# Mutating a minibinder against a SpoU-type methyltransferase

The target, a tRNA/rRNA methyltransferase SpoU type domain-containing protein: MRKLKTIEMTRLSIEAFKAAQKLPLVVVLDNVRSLYNVGSVFRSGDAFRIEALYLCGITATPPHAEIHKTALGGEDSVAWQYFSSAETAVETLQRNGYFVYAVEQVEGSCKLQKLNLHTETPAKGYAVVLGNEVKGVQQSVVDLCDGCLEIPQLGTKHSLNVSTTAGIVMWEFARQLLL

The starting binder, 71 residues long: QSLLERIRNGEAYSVFRRARRETLKFLAEEGRNVSAFQTPEGFAVFAELFARKDAGMSEAEFLRELRRYAQ

The two are predicted to dock like this:
Amino acid sequence: MRKLKTIEMTRLSIEAFKAAQKLPLVVVLDNVRSLYNVGSVFRSGDAFRIEALYLCGITATPPHAEIHKTALGGEDSVAWQYFSSAETAVETLQRNGYFVYAVEQVEGSCKLQKLNLHTETPAKGYAVVLGNEVKGVQQSVVDLCDGCLEIPQLGTKHSLNVSTTAGIVMWEFARQLLL
Amino acid sequence: QSLLERIRNGEAYSVFRRARRETLKFLAEEGRNVSAFQTPEGFAVFAELFARKDAGMSEAEFLRELRRYAQ
Repeated sequence: MRKLKTIEMTRLSIEAFKAAQKLPLVVVLDNVRSLYNVGSVFRSGDAFRIEALYLCGITATPPHAEIHKTALGGEDSVAWQYFSSAETAVETLQRNGYFVYAVEQVEGSCKLQKLNLHTETPAKGYAVVLGNEVKGVQQSVVDLCDGCLEIPQLGTKHSLNVSTTAGIVMWEFARQLLL
Repeated sequence: QSLLERIRNGEAYSVFRRARRETLKFLAEEGRNVSAFQTPEGFAVFAELFARKDAGMSEAEFLRELRRYAQ
């Protein structure tokens, strides 16, 4: 097996990215505190061509030097919008025909490995809500969502870093809907 | 235009969303497992039954069908 050199790899320009078919997934960041995490989510969003990133409440927005450090230009390709609250973002998505998941440890959650997106549904797209690094997704936001996704935790901790969670979830949606 | 298409396009979505939330809350308070409805497939099943209710299915029959799906 041989590693490919950078010049051998295909990549889109920003203009081509904006014109390309998007993964019908919006990612909602509910009060994410770390600029490092915000930028990392932008970078993953670029890699999987997500439809948009919704930045809610205290979540920082581009332009920001610390966001750029981890996003590495993903903040220029991935569409994004600010909302004063995650509740408003979720309700906007629902009004526009999206099925909205909270990503949280919730009674009756769908385990991510059992997610099936190859089904008839009136939803025209999907959204996932990722929560605060300390508090997770607020119960009031969970109650507004259409369902909940859970990544099973098999170790000594109950949760993952929010940017790691975003990458895992985006991969699974891309695997089922684009790849 | 079907109710499913109207829901997808945002028409009547607020009425449908409220009815679904309230109905699932009611079923959960009865002790039922509503997790089957909290998936894209279960969302579609609920929407289809809601359309039948809007078309004349009784409330009692609607709840009976939902309970059958939730087991």

The site combined nonpolar and polar surfaces. Binder P40, in helix 3, nestled among target F99, Y101, T121 and Y126, while helix 1 leaned on target P122. From helix 2, binder R17 and R20 formed salt bridges with target D146. Throughout, residues numbered above 71 are the target's, and the rest are the binder's.

All structures and outcomes here were computed rather than measured, and real binding may differ.

## I7L+R21P+F43A

The I7L+R21P+F43A mutant was predicted to be a worse binder than the starting design, which remained the running best. It could not be placed reliably on the target. Alanine removed the ring that had rested on target F99 and P122, and proline may have disrupted helix 2, but neither effect was isolated.

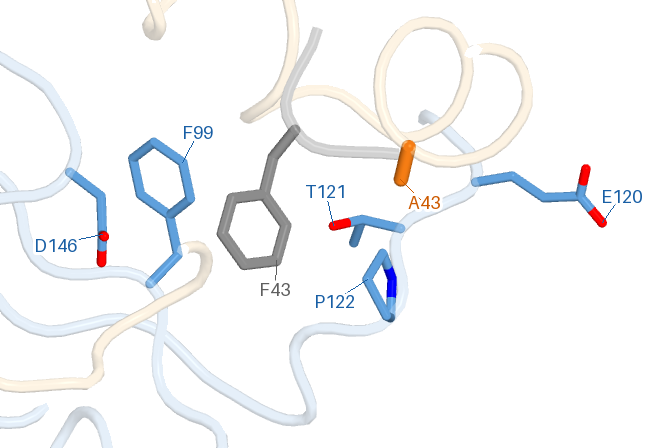
F43A overlaid on the earlier pose near target F99 and P122, with the old side chain gray, the new orange and target residues blue. Throughout, dashed lines are the polar contacts of just the one model drawn; the text counts only contacts that most of the models share.

## Q38F+E41Q+R64A

After Q38F+E41Q+R64A, the modelled binder held on about as tightly as the running best, which was retained. Loop residue F38 settled against target G147, and Q41 hydrogen-bonded to T119. Losing the backbone hydrogen bond from P40 to target T121 may have offset these gains.

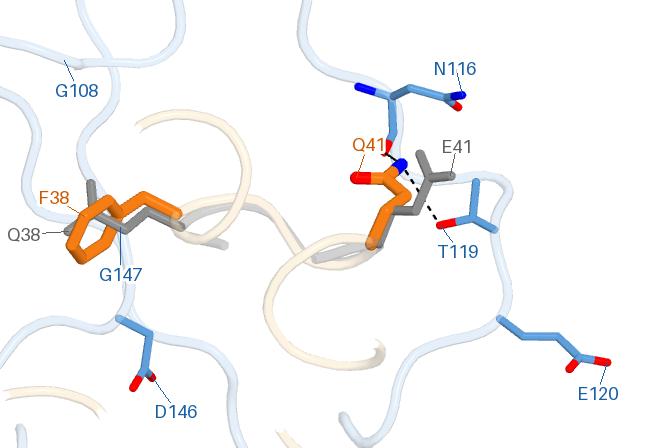
Q38F and E41Q near target G147 and T119.

## S14G+E41Q

For S14G+E41Q, the prediction was essentially unchanged binding, and the pair was set aside. Position 14, in helix 2, made no lasting target contact, and glutamine at 41 lay against target T119 much as the similarly sized glutamate had.

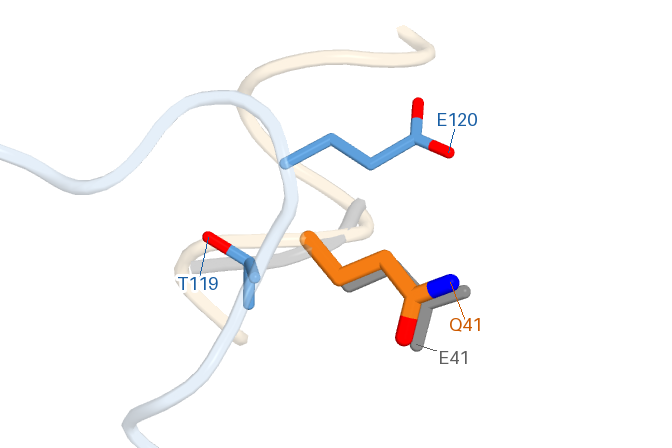
E41Q beside target T119 and E120.

## R8M+A47R

In the computed complex, R8M+A47R bound less favorably than the running best and had no dependable placement. Methionine could not replace the hydrogen bond from R8 to the backbone of target P122, and a bulky arginine at 47 may have crowded that same proline.

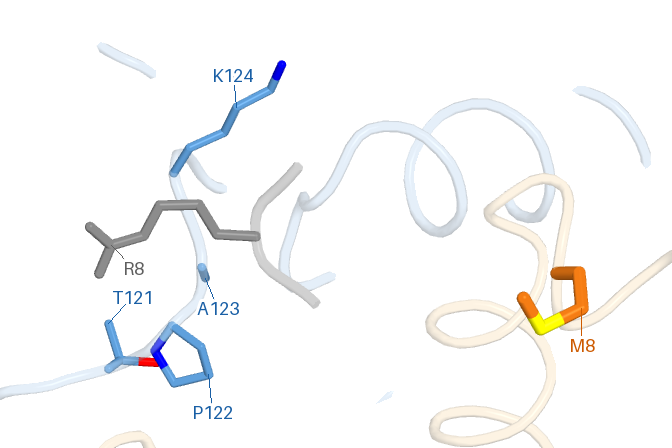
R8M overlaid on the earlier pose near target P122 and K124.

## S2D+R17F

Grafting S2D+R17F onto the running best loosened its predicted grip and left its position uncertain. S2 had no stable contact, whereas R17 had bonded to target D146 and the L144 backbone. Phenylalanine lacks a polar tip for either interaction, making it the likelier cause.

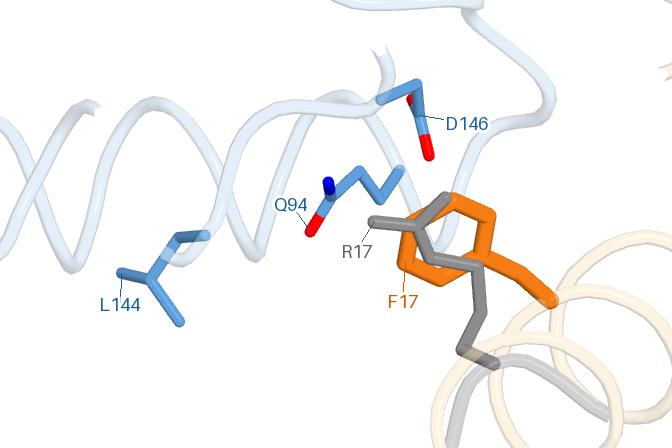
R17F near target Q94, L144 and D146.

## A28R+E41Q

The A28R+E41Q mutant was a better predicted binder and became the running best. Q41 stayed against target T119 and added a hydrogen bond to the N116 backbone, plausibly because an amide can donate where a carboxylate cannot. R28, in helix 2, made no persistent contact. Still, earlier mutants containing E41Q had only tied, so the credit belonged to the pair.

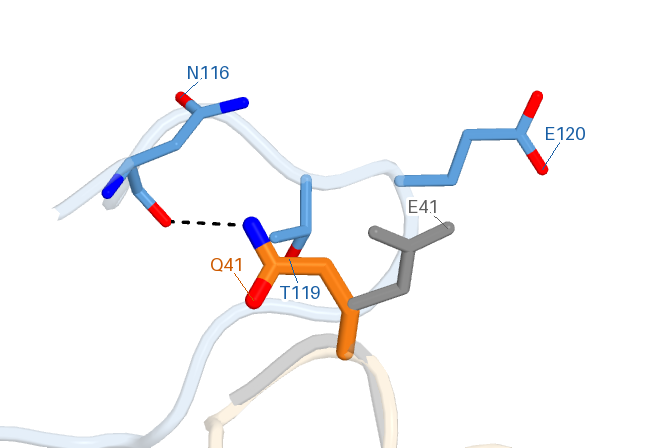
E41Q near target N116 and T119.

## Y13F+Q38R+F43L

After Y13F+Q38R+F43L, the binder was expected to hold about as tightly as the running best, and the mutations were dropped. The pose shifted, with R38 hydrogen-bonding to the target E107 backbone and R17 no longer resting on Q94. F13 and L43 preserved contact with target Q94 and F99, respectively, suggesting tolerance for conservative hydrophobic replacements.

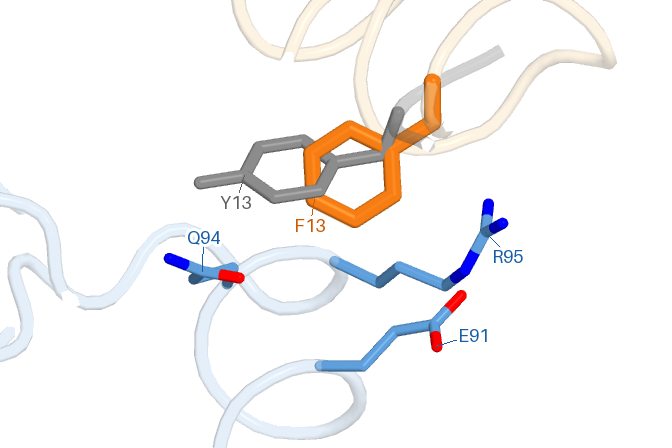
Y13F near target Q94 and R95, with the old binder overlaid on the new pose.

## R32E

The prediction for R32E was weaker binding than the running best. Neither side chain at this loop position engaged the target consistently, so direct contacts did not explain the loss.

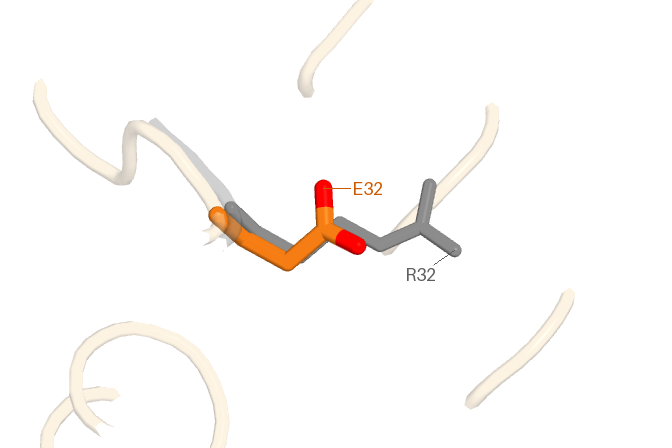
R32E, with no target residue close enough to draw.

## G10A

In the modelled complex, G10A bound less favorably than the running best, and its placement became unreliable. This loop glycine had skimmed target Q94, R95 and G97. An added methyl group may have crowded them or strained a turn suited to glycine.

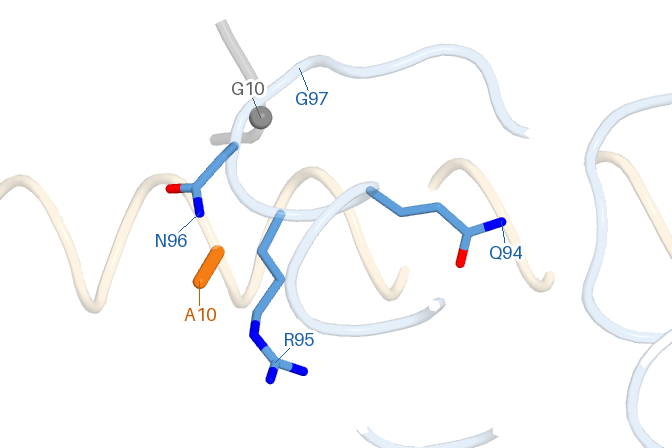
G10A overlaid on the earlier pose near target Q94, R95 and G97.

## P40V

Adding P40V to the running best weakened its computed grip. Valine still met target F99 and Y126 but traded Y101 for T121. Proline's compact, rigid ring probably fitted this aromatic cluster better than a branched side chain.

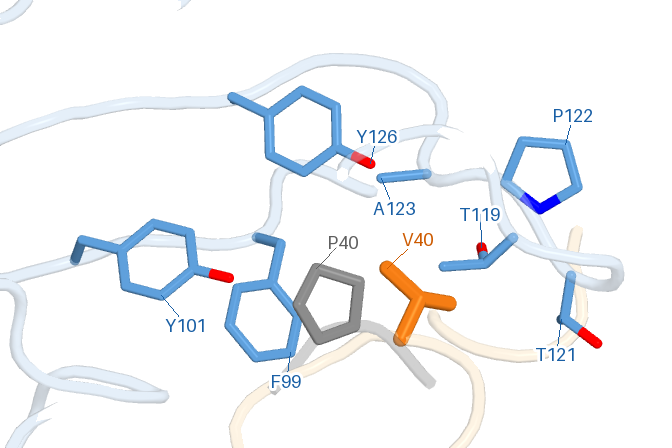
P40V among target F99, Y101, T121 and Y126.

## P40M

The P40M mutant was a worse predicted binder than the running best. Methionine kept target F99 but reached T119 and A123 in place of Y101 and Y126. Fresh contacts from binder Q38 and T39 apparently could not compensate for leaving those tyrosines.

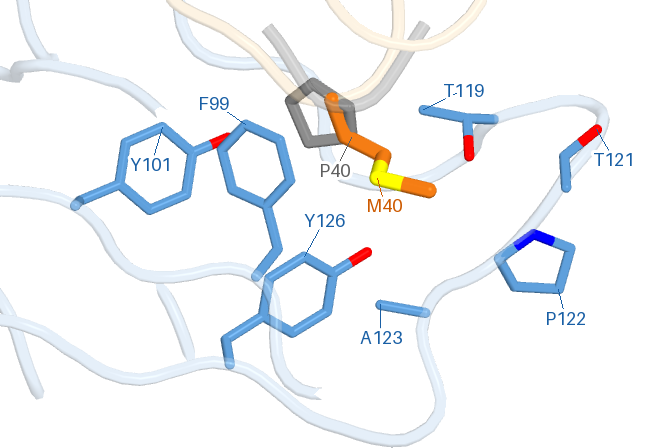
P40M among target F99, Y101, T119, A123 and Y126.

## R20Y

After R20Y, the modelled binder held on far more tightly, making this the running best. Surprisingly, tyrosine gave up arginine's hydrogen bond to the target D146 backbone and only grazed F99 and D146.

The gains appeared elsewhere: binder I7 settled onto target P122, Y13 moved from Q94 to P122, and R8 formed a salt bridge with E120. The benefit was therefore probably indirect, through better seating against this target loop.

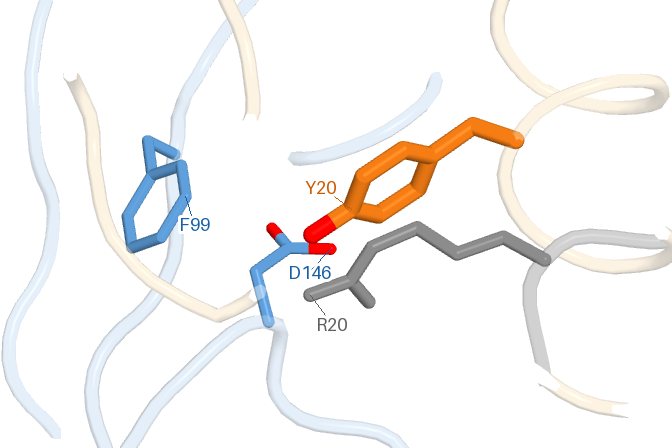
R20Y near target F99 and D146.

## R64A

R64A was predicted to do little to binding and was not kept. Neither arginine nor alanine at this helix 4 position made sustained contact with the target.

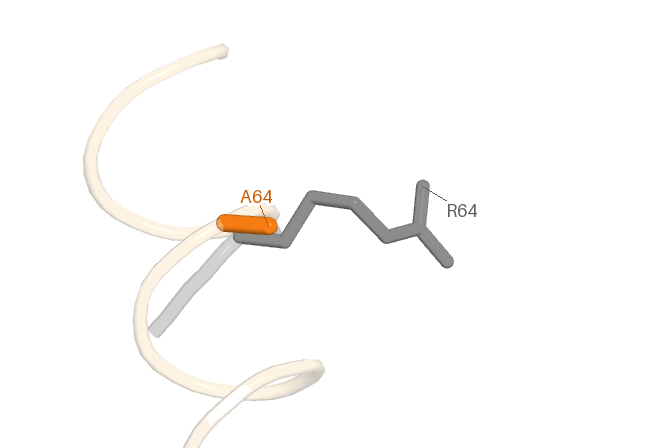
R64A, with no target residue near enough to show.

## I7R+P40F+Q41N

In the computed complex, I7R+P40F+Q41N bound far less favorably than the running best and lacked a credible placement. Arginine put a charge where I7 had met target P122, phenylalanine may have overfilled the aromatic cluster, and asparagine shortened the side chain that had reached N116. Any of these could have contributed.

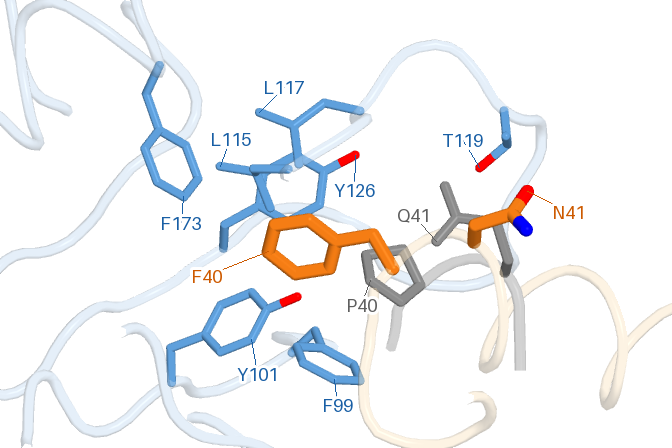
P40F and Q41N near target F99, Y101, T119 and Y126.

## R17N

Grafting R17N onto the running best greatly loosened its predicted grip, leaving its orientation in doubt. Arginine had lain along target Q94 and paired with D146. Neutral asparagine could not form that salt bridge and was probably too short to span these residues.

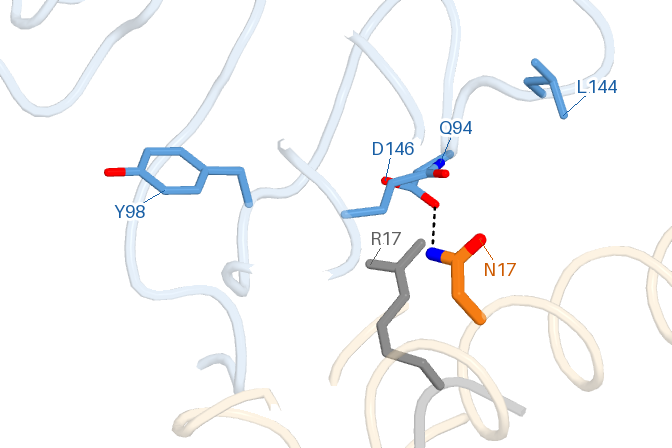
R17N near target Q94 and D146.

## S14G+V15F+R17Y

The S14G+V15F+R17Y mutant was a better predicted binder and became the running best. Y17 rested against target Q94 and D146 and hydrogen-bonded to both. Binder R21 gained hydrogen bonds to the backbone of D143, L144 and C145, although A44 and A47 lost contact with T121 and P122.

Positions 14 and 15 had no lasting contacts, so tyrosine, with its reach and polar tip, was the likeliest contributor, though it was never tested alone.

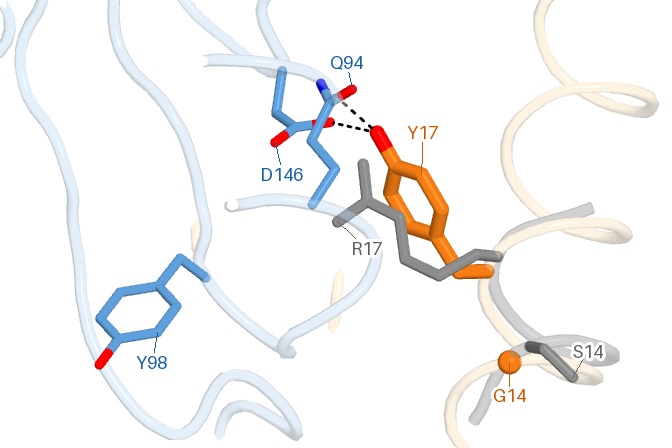
R17Y and S14G with target Q94, Y98 and D146.

## I7V+P40V

After I7V+P40V, the binder was expected to hold far more loosely than the running best. V7 still touched target P122, but V40 left F99, picked up L117 and switched its backbone hydrogen bond from T121 to Y101. Q41 also lost its bond to N116. This echoed P40V alone, although I7V may have added to the cost.

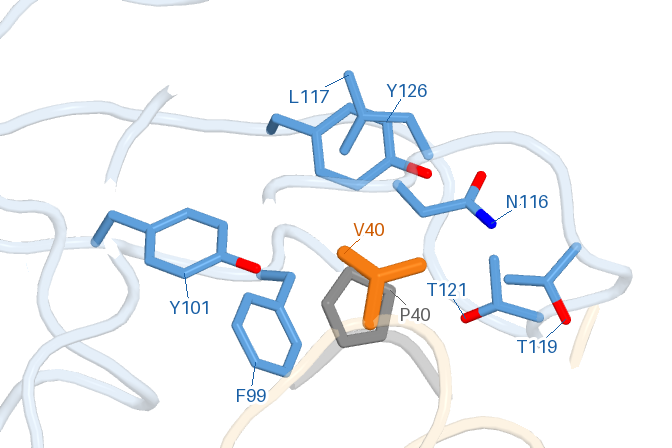
P40V near target F99, Y101, L117 and T121.

## Y20R

The prediction for the reversion Y20R was much weaker binding than the running best. Arginine regained its hydrogen bond and salt bridge with target D146, but the pose shifted, separating I7 from P122, R8 from E120 and Y13 from G97. An attractive local interaction apparently came at the expense of the wider fit.

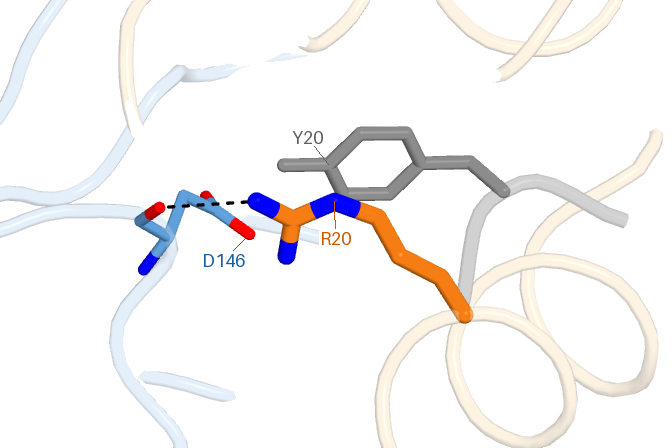
Y20R beside target D146.

## The overall best design

The best design carried S14G+V15F+R17Y+R20Y+A28R+E41Q. It was predicted to bind far better than the start, with a confidently modelled interface.

Its sequence: QSLLERIRNGEAYGFFYRAYRETLKFLREEGRNVSAFQTPQGFAVFAELFARKDAGMSEAEFLRELRRYAQ

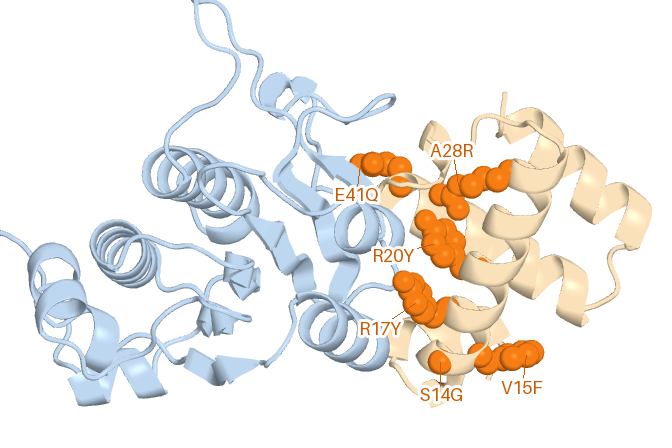
The whole final complex, with the target pale blue, the binder pale orange and side chains that differ from the start as orange spheres.

## What this target wants from a binder

In helix 3, the predictions favored proline at 40 against target F99, Y101, T121 and Y126, supported by a sizeable hydrophobic residue at 43. Glutamine at 41 could reach the target N116 backbone, though it brought a gain only alongside R28.

Around target P122, they favored nonpolar contact from binder I7, Y13 and F16, with a positive charge at 8 for E120. Near target Q94 and D146, position 17 seemed to need a long hydrogen-bond donor such as tyrosine or arginine, while R21 engaged D146 and the preceding backbone. At 20, tyrosine was strongly preferred to arginine despite its light contact.

The predictions argued against replacing P40, enlarging G10, putting asparagine at 17 or glutamate at 32, and restoring arginine at 20 for the sake of its salt bridge.